The binder covers a surface of glutaredoxin from a Eubacteriaceae bacterium that runs from a proline and a tryptophan, across a glutamine and threonine loop, to a loop and helix rich in acidic side chains. The binder is an antibody Fv with chains VH and VL, each numbered sequentially. All structures and binding changes here come from a model's predictions for each variant, and none is measured.

Target: MKKVTIYSADACPWCVRAKRLMDANDIKYDEIKLEFDSKEFDELVERTKMQTVPQIFFGDELIGGFPELQAIVDQGKFEEMIK

Starting design: VH: DVQLQESGPSLVKPSQTLSLTCSVTGDSITLNRWSWIRKFPGNRLEYMGYVDPYGYAYYNPSLKSRISITRDTSKNQYYLDLNSVTTEDTATYYCANHRLNYWGQGTLVTVSA VL: DIVLTQSPATLSVTPGNSVSLSCRASQSVSNNLHWYQQKSHESPRLLIKYISTRVSGIPSRFSGSGSGTDFTLSINSVETEDFGMYFCQQGKQLPKTFGGGTKLEIK

Computed backbone of the complex, before any changes:
């Protein structure tokens, strides 16, 4: 089973929504909280080319943010993608 | 190769609303935070605020009652409205990305009767 | 707001000599301190991010150092193209703030 990781920041409503969606579907995840204006966040952006939070990974694969997670859950594809 | 370009009037009368447009190319407006900064005569820079990928804005408390930052995702543009201007709002206005490593060329706005 | 105080306000230098520009923060900004150059009629240009990381394309004669509240931009062997304004900027706390600037001018 691949690990679910969410990179998040404080004062991020879509990060809150993503975590609530995962909680409601009994999806376990690790949260890495970054300061939005930090070197660590800049390094994440350089890897992913994604400028915003949340950034959600299944294992090493970037899924995207809240809309991408919502679509996977709504389509019932989570279990197949986490294998 | 993100590029930003400010546009709008160069002269605004006191008590009116200063309105500027930033046109963004090379990135989607929905994929970043986008900021406004101004530089006063005498070289003082002031961070004014941003609009985020979801349409929410942050405003510098010093401008809170007068400032609005909005966007139009279909045009890939975001906007500054500054209400009730005075001559003290005369400055060069810049749009920039959130990390402040891409800036527009700047536009001088003079507030004068 | 976090106040950034830059000194000196003006620094006169003969090309070929080295200079140091100071930025002091009113409270800790951790490593979230950045340096910009702005020449006449140009937009600010990011030189150094996070105290000491040179942005791609910035000459090696520019370097940054410091920690917490006390920061320095150093320019080894100033070239004629280096004259202009230099600003520090913190991003630790909103609103982001800038120092008052140091004007680097020819002696």
């Amino acid at each position: 089973m691949k690990k679910v990781t969410i990179y998040s920041a404080d004062a991020c409503p879509w990060c809150v929504r993503a975590k609530r969606l995962m909680d409601a579907n009994d999806i376990k995840y690790d949260e890495i909280k970054l300061e939005f204006d930090s070197k660590e966040f800049d390094e994440l952006v350089e890897r992913t080319k994604m400028q915003t939070v949340p950034q959600i990974f299944f294992g090493d694969e970037l899924i995207g943010g809240f809309p991408e997670l919502q679509a996977i859950v709504d389509q019932g594809k989570f279990e197949e993608m986490i294998k | 190769d993100v590029q930003l370009q400010e546009s709008g009037p160069s002269l605004v009368k006191p008590s009116q609303t200063l309105s500027l447009t930033c046109s963004v190319t090379g990135d989607s407006i929905t994929l970043n935070r986008w900021s406004w900064i101004r530089k006063f005569p005498g070289n003082r820079l002031e961070y004014m605020g941003y609009v985020d990928p979801y349409g929410y804005a942050y405003y510098n408390p010093s401008l809170k009652s007068r400032i609005s930052i909005t966007r139009d995702t279909s045009k890939n543009q975001y906007y500054l409205d500054l209400n009730s201007v005075t001559t003290e709002d005369t400055a060069t206005y810049y749009c920039a990305n959130h990390r402040l490593n891409y800036w527009g060329q700047g536009t001088l706005v003079t507030v004068s009767a | 707001d976090i106040v950034l105080t830059q000194s000196p306000a003006t620094l006169s230098v003969t090309p070929g000599n080295s200079v140091s520009l100071s930025c002091r923060a009113s409270q800790s900004v951790s490593n979230n301190l950045h340096w910009y150059q702005q020449k006449s009629h140009e937009s600010p240009r990011l030189l150094i991010k996070y105290i000491s990381t040179r942005v791609s394309g910035i000459p090696s004669r520019f370097s940054g150092s410091g920690s917490g509240t006390d920061f320095t931009l150093s320019i080894n062997s100033v070239e004629t193209e280096d004259f202009g304004m230099y600003f520090c900027q913190q991003g630790k706390q909103l609103p982001k703030t800038f120092g008052g600037g140091t004007k680097l001018e020819i002696k």

At the start, VH touches target W14, F36, D37, D42, Q51 and T52, while VL meets target E35, D37, S38, K39 and D42.

## Mutant 1: VH P53E

VH P53, in CDR-H2, rests against target T52. With glutamate here, the design is predicted to bind far better and becomes the running best. The T52 contact remains, VH Y54 gains target P13, and VL K49 forms a salt bridge with target D42 as VL Y50 loses its hydrogen bond there. Removing proline may let the loop settle into a better fit.

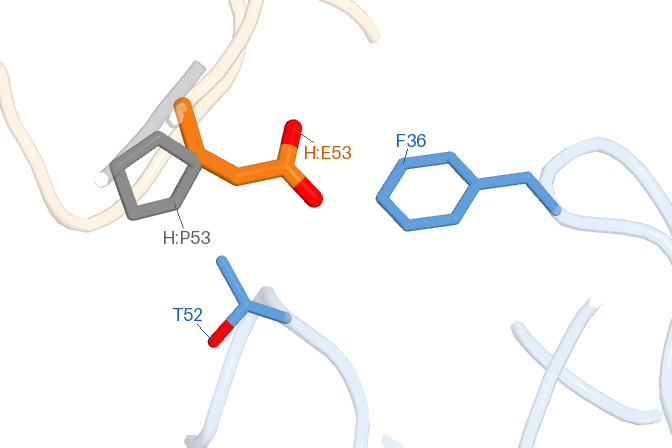
VH P53E beside target F36 and T52, with the old side chain gray, the new one orange and target residues blue. Throughout, dashed lines are the polar contacts of just the one model drawn; only those that persist from model to model count as bonds in the text.

## Mutant 2: VH H98Q

In CDR-H3, VH H98 lies against target F36 and hydrogen bonds to D37. The glutamine mutant ranks lower and is set aside. It keeps the hydrogen bond but loses F36, suggesting that the histidine ring supplies useful packing in this background.

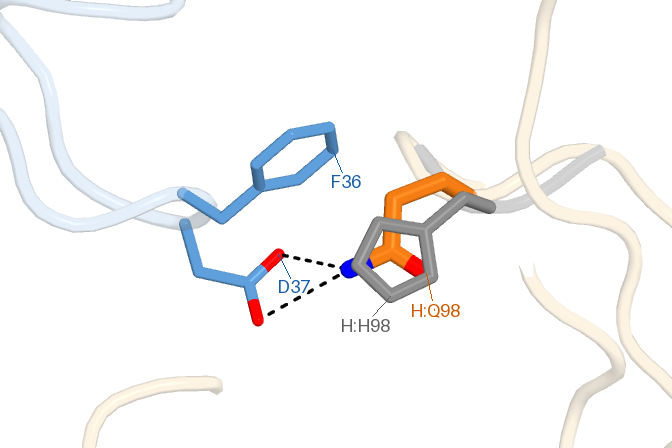
VH H98Q with target F36 and D37.

## Mutant 3: VL Y50H

VL Y50, in CDR-L2, contacts target S38, K39 and D42 and hydrogen bonds to the backbone of D37 and S38. Histidine is computed to be unfavorable, so tyrosine stays. The smaller ring makes similar contacts, but the pose shifts. VL gains interactions, while VH loses its packing with target P13, hydrogen bond to D37 and salt bridge to E46. Those losses may outweigh the gains.

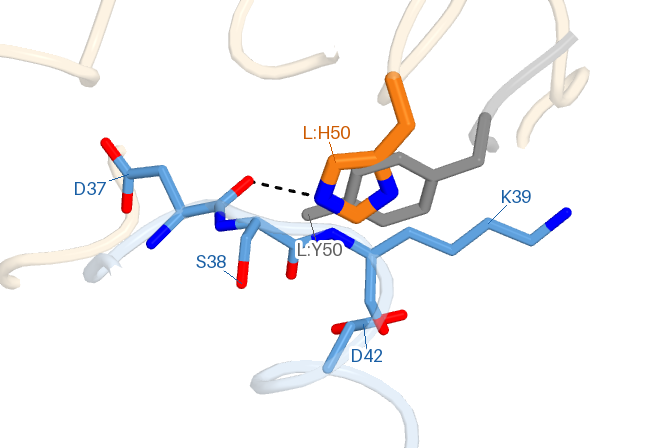
VL Y50H among target D37, S38, K39 and D42.

## Mutant 4: VH L31K

VH L31, in CDR-H1, only grazes target Q51 and T52. Lysine ranks about the same and is not adopted. It is just as peripheral, which probably explains why adding a charge matters so little.

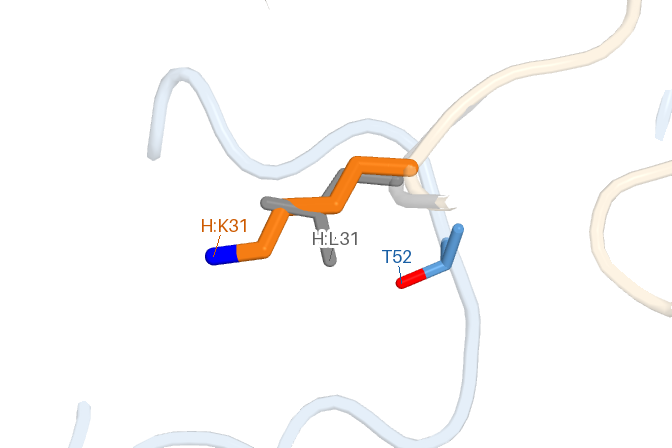
VH L31K near target T52.

## Mutant 5: VH N32D, Y56N and H98Q

VH N32 sits against target Q51, VH Y56 has no lasting target contact, and VH H98 meets target F36 and D37. The triple mutant is predicted to bind better and becomes the running best. VH D32 keeps Q51, VH N56 stays out of contact, and VH Q98 keeps only the D37 hydrogen bond. VL Y50 loses its bond to the target D37 backbone. Since H98Q alone ranks lower, the gain presumably involves the other substitutions, but the contacts do not explain it.

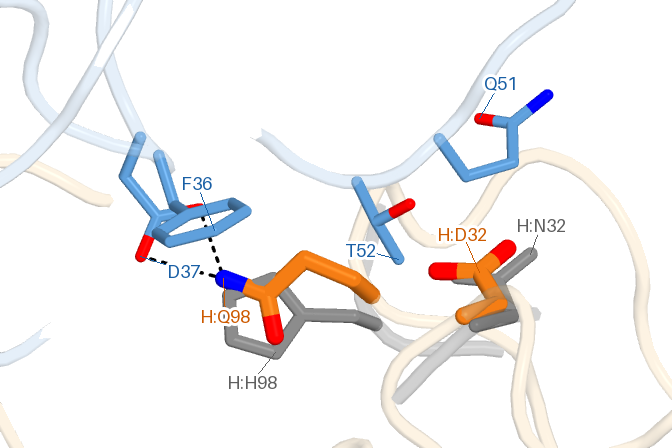
VH H98Q and N32D with target F36, D37, Q51 and T52.

## Mutant 6: VH L31K and VL N32V

VH L31 skims target Q51 and T52, while VL N32, in CDR-L1, hydrogen bonds to the target D37 backbone. This mutant is more likely to bind, by the model, and both substitutions carry forward. VH K31 remains marginal. VL V32 now presses against D37, and VL Y50 gains packing and a backbone hydrogen bond there. With L31K neutral on the earlier background, a closer fit around valine is the likelier cause.

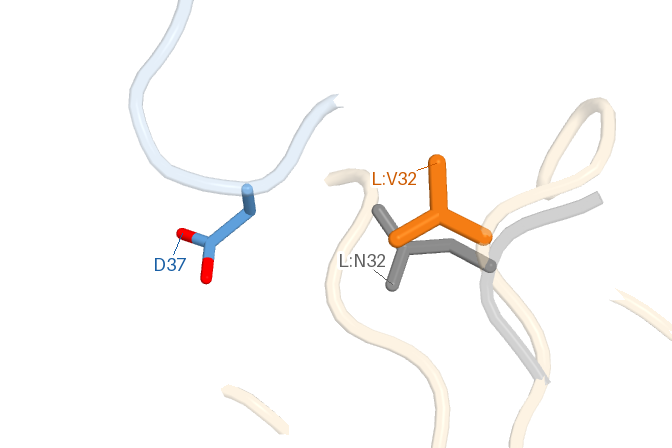
VL N32V beside target D37.

## Mutant 7: VH D32T and Y54W

VH D32 contacts target Q51, and VH Y54, in CDR-H2, covers target P13 and W14 while hydrogen bonding to the W14 backbone. The pair ranks far lower and is dropped. Tryptophan extends the packing to target C12 but lacks the hydrogen bond, threonine hardly reaches Q51, and VH E53 loses target T52. A bulkier ring may displace its neighbors, though either substitution could be responsible.

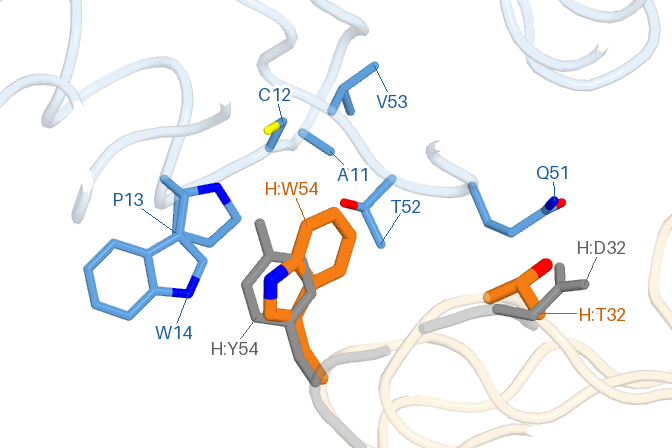
VH Y54W and D32T with target C12, P13, W14, Q51, T52 and neighbors.

## Mutant 8: VH R99P

VH R99, in CDR-H3, forms salt bridges with target D42 and E46 and lies along V45. Proline is computed to be strongly unfavorable, and arginine stays. The new residue merely brushes target Q51, and VH Y54 and VL Y50 each lose backbone hydrogen bonding to the target. Lost charge pairing is a likely cause, although proline may also distort the loop.

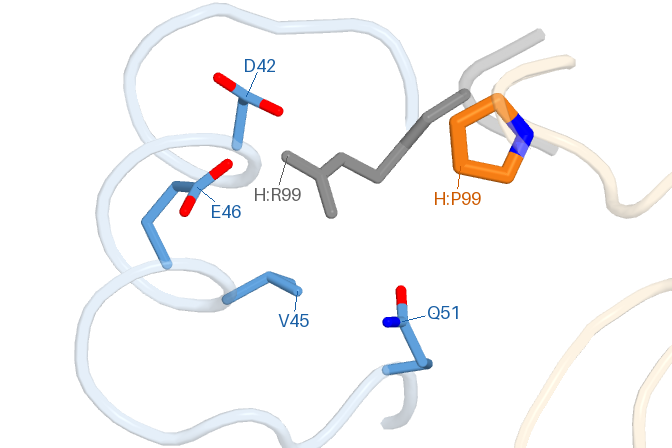
VH R99P with target D42, V45, E46 and Q51.

## Mutant 9: VL Y50L

VL Y50 now spans target D37, S38, K39 and D42, with hydrogen bonds to the D37 and S38 backbone. The leucine mutant is predicted to bind far worse and is discarded. The model cannot place it reliably, so its contacts are unknown. Leucine lacks the flat ring and hydrogen bonding ability that histidine retains, which may explain its larger penalty.

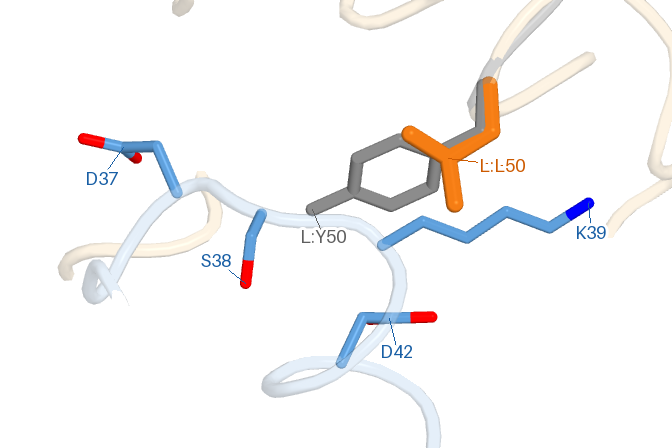
VL Y50L, overlaid on the earlier design's pose, with target D37, S38, K39 and D42.

## Mutant 10: VL V32I

VL V32 leans on target D37. Isoleucine is computed to be about neutral, and the running best keeps valine. The same contact persists, so there seems to be room for the extra carbon but little benefit from it.

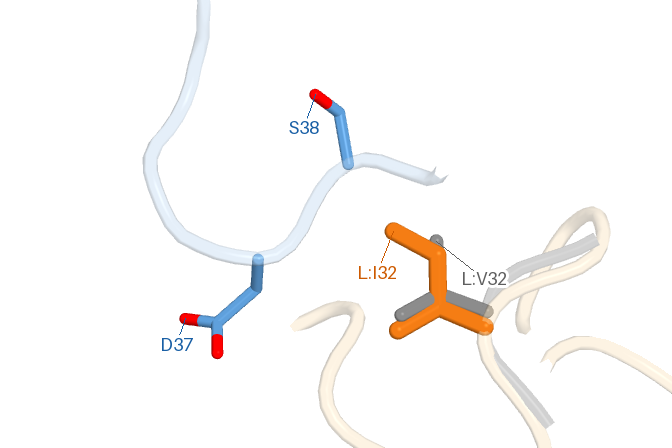
VL V32I next to target D37 and S38.

## Mutant 11: VH Y54Q and R99P

VH Y54 engages target P13 and W14, and VH R99 engages target D42, V45 and E46. This mutant ranks far lower and is not kept. Glutamine preserves the packing without the W14 hydrogen bond, and proline makes no stable contact. R99P alone is enough for a large drop, so the effect of glutamine cannot be judged.

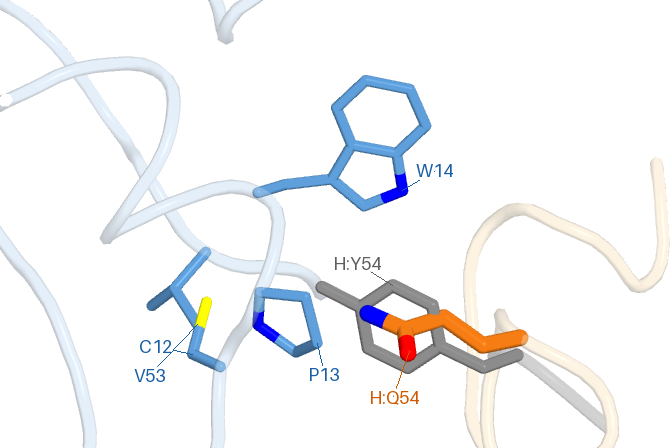
VH Y54Q with target C12, P13, W14 and V53.

## Mutant 12: VH Q98L, VL T53E and VL V55L

VH Q98 hydrogen bonds to target D37. In CDR-L2, VL T53 just reaches target K39, and VL V55 has no regular partner. The combination is far less likely to bind, by the model, and is dropped. VL E53 gains a salt bridge with K39, but neither leucine holds a target contact. VH contacts also rearrange, with the hydrogen bond to target W14 among the losses. The new ion pair apparently cannot compensate, though no single substitution can be blamed.

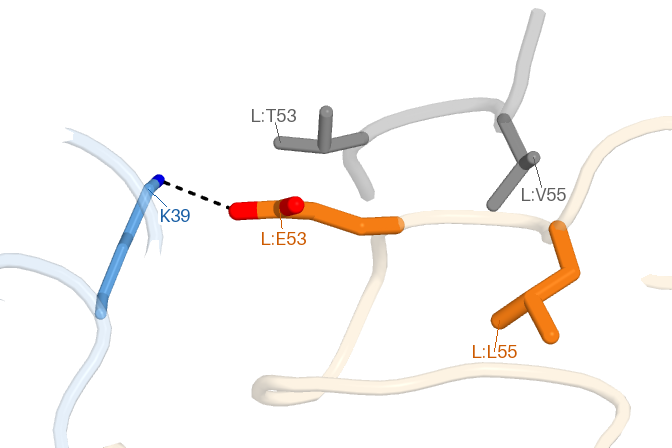
VL T53E and V55L with target K39.

## Mutant 13: VH R33S, VH Y54L and VL K96R

VH R33, in CDR-H1, lies against target F36, VH Y54 meets target P13 and W14, and VL K96, in CDR-L3, pairs with target D37. The mutant is predicted to bind worse, leaving the running best unchanged. Serine loses F36, and leucine packs without the W14 hydrogen bond. Arginine keeps the salt bridge, but VH Q98 loses its bond to D37. Any of these losses could contribute.

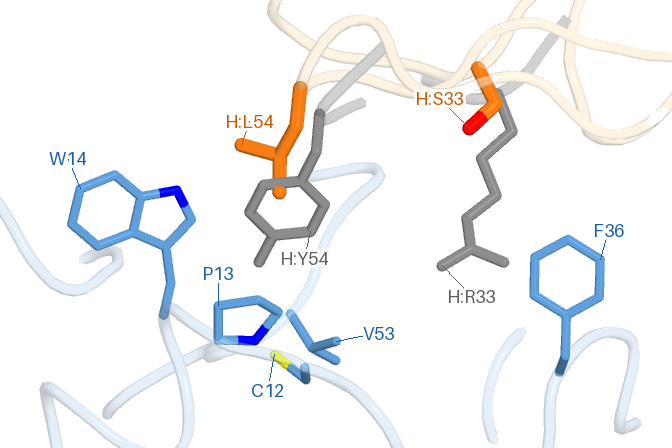
VH Y54L and R33S with target C12, P13, W14, F36 and V53.

## Mutant 14: VH T30Y

VH T30, in CDR-H1, makes only glancing contact with target T52. Tyrosine leaves the ranking essentially unchanged and is not carried forward. Its ring finds no consistent partner, so added bulk at this edge seems to go unused.

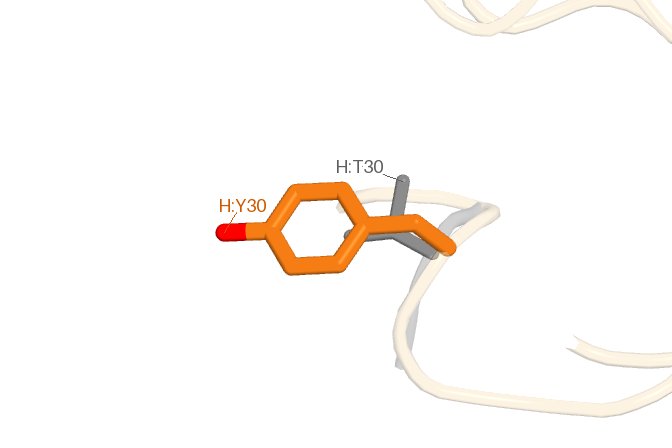
VH T30Y, with no target residue near enough to draw.

## Mutant 15: VH K31L and VL K96T

VH K31 lies at the fringe of target Q51 and T52, and VL K96 forms a salt bridge with target D37. Together the substitutions are computed to be strongly unfavorable, and neither is kept. Leucine stays peripheral, while threonine loses D37. VH also loses hydrogen bonds to target W14 and D37 and its salt bridge to E46. Since exchanging leucine and lysine at VH 31 matters little in mutant 4, the missing VL charge is the likelier cause.

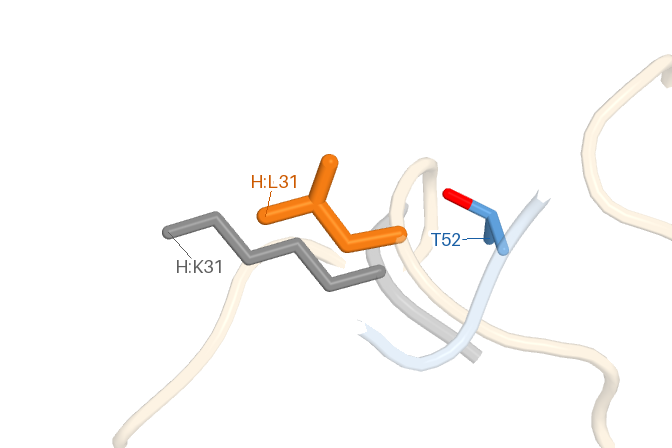
VH K31L near target T52.

## Mutant 16: VH Y54H, VL V32P and VL G91P

VH Y54 contacts target P13 and W14, VL V32 rests on target D37, and VL G91, in CDR-L3, lightly touches that same aspartate. The mutant ranks far lower and is set aside. No dependable binding geometry emerges. The prolines might deform the loops around D37, but their effects cannot be separated from that of histidine.

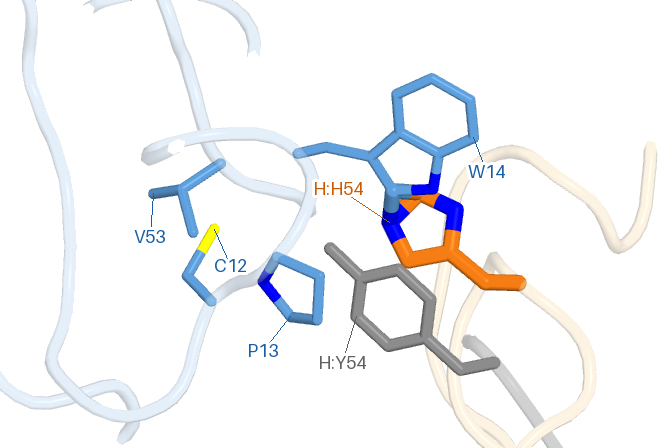
VH Y54H with target C12, P13, W14 and V53.

## Mutant 17: VH E53W and VL G91E

VH E53 sits against target T52, and VL G91 borders target D37. This pair is predicted to bind far worse and is discarded. Its placement is too uncertain to read contacts from. Tryptophan could crowd T52, or the new glutamate could repel D37, but both ideas are conjecture.

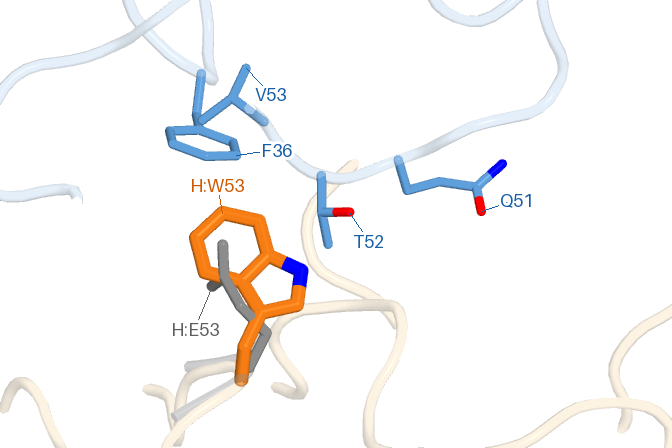
VH E53W, overlaid on the earlier design's pose, with target F36, Q51, T52 and V53.

## The final design and the target's preferences

The overall best is mutant 6, which carries VH L31K, N32D, P53E, Y56N and H98Q with VL N32V. It is predicted to bind far better than the start, with a confidently modelled interface.

Final design: VH: DVQLQESGPSLVKPSQTLSLTCSVTGDSITKDRWSWIRKFPGNRLEYMGYVDEYGNAYYNPSLKSRISITRDTSKNQYYLDLNSVTTEDTATYYCANQRLNYWGQGTLVTVSA VL: DIVLTQSPATLSVTPGNSVSLSCRASQSVSNVLHWYQQKSHESPRLLIKYISTRVSGIPSRFSGSGSGTDFTLSINSVETEDFGMYFCQQGKQLPKTFGGGTKLEIK

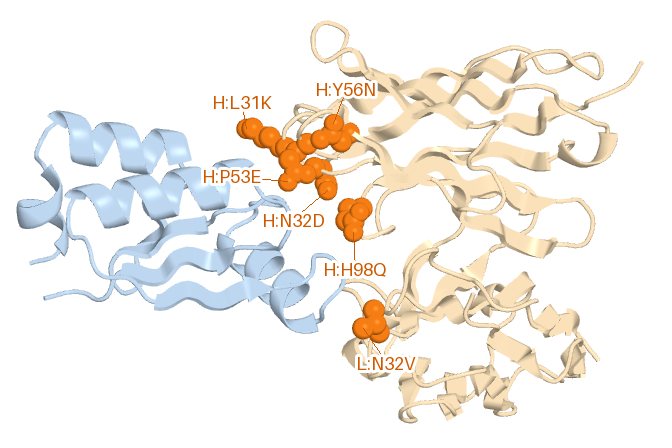
The final complex, with the target pale blue, the binder pale orange and side chains that differ from the start as orange spheres.

The predictions favor positive side chains facing the target's acidic patch: VH R99 and framework VL K49 at target D42 and E46, and VL K96 at target D37. Around D37 they also favor a hydrogen bonding residue at VH 98, and accept valine or isoleucine at VL 32.

Tyrosines that both pack and bond to target backbone appear best suited to VL 50 and VH 54, although VH 54 is only ever changed alongside other positions. Between them, VH D32, R33 and E53 cover target Q51, F36 and T52 respectively, with glutamate strongly preferred to proline at VH 53. VH 30 and 31 seem tolerant.

The predictions argue against proline at VH 99 and against histidine or leucine at VL 50. Less directly, they disfavor removing the polar partners of target D37, or crowding that aspartate with prolines or another negative charge.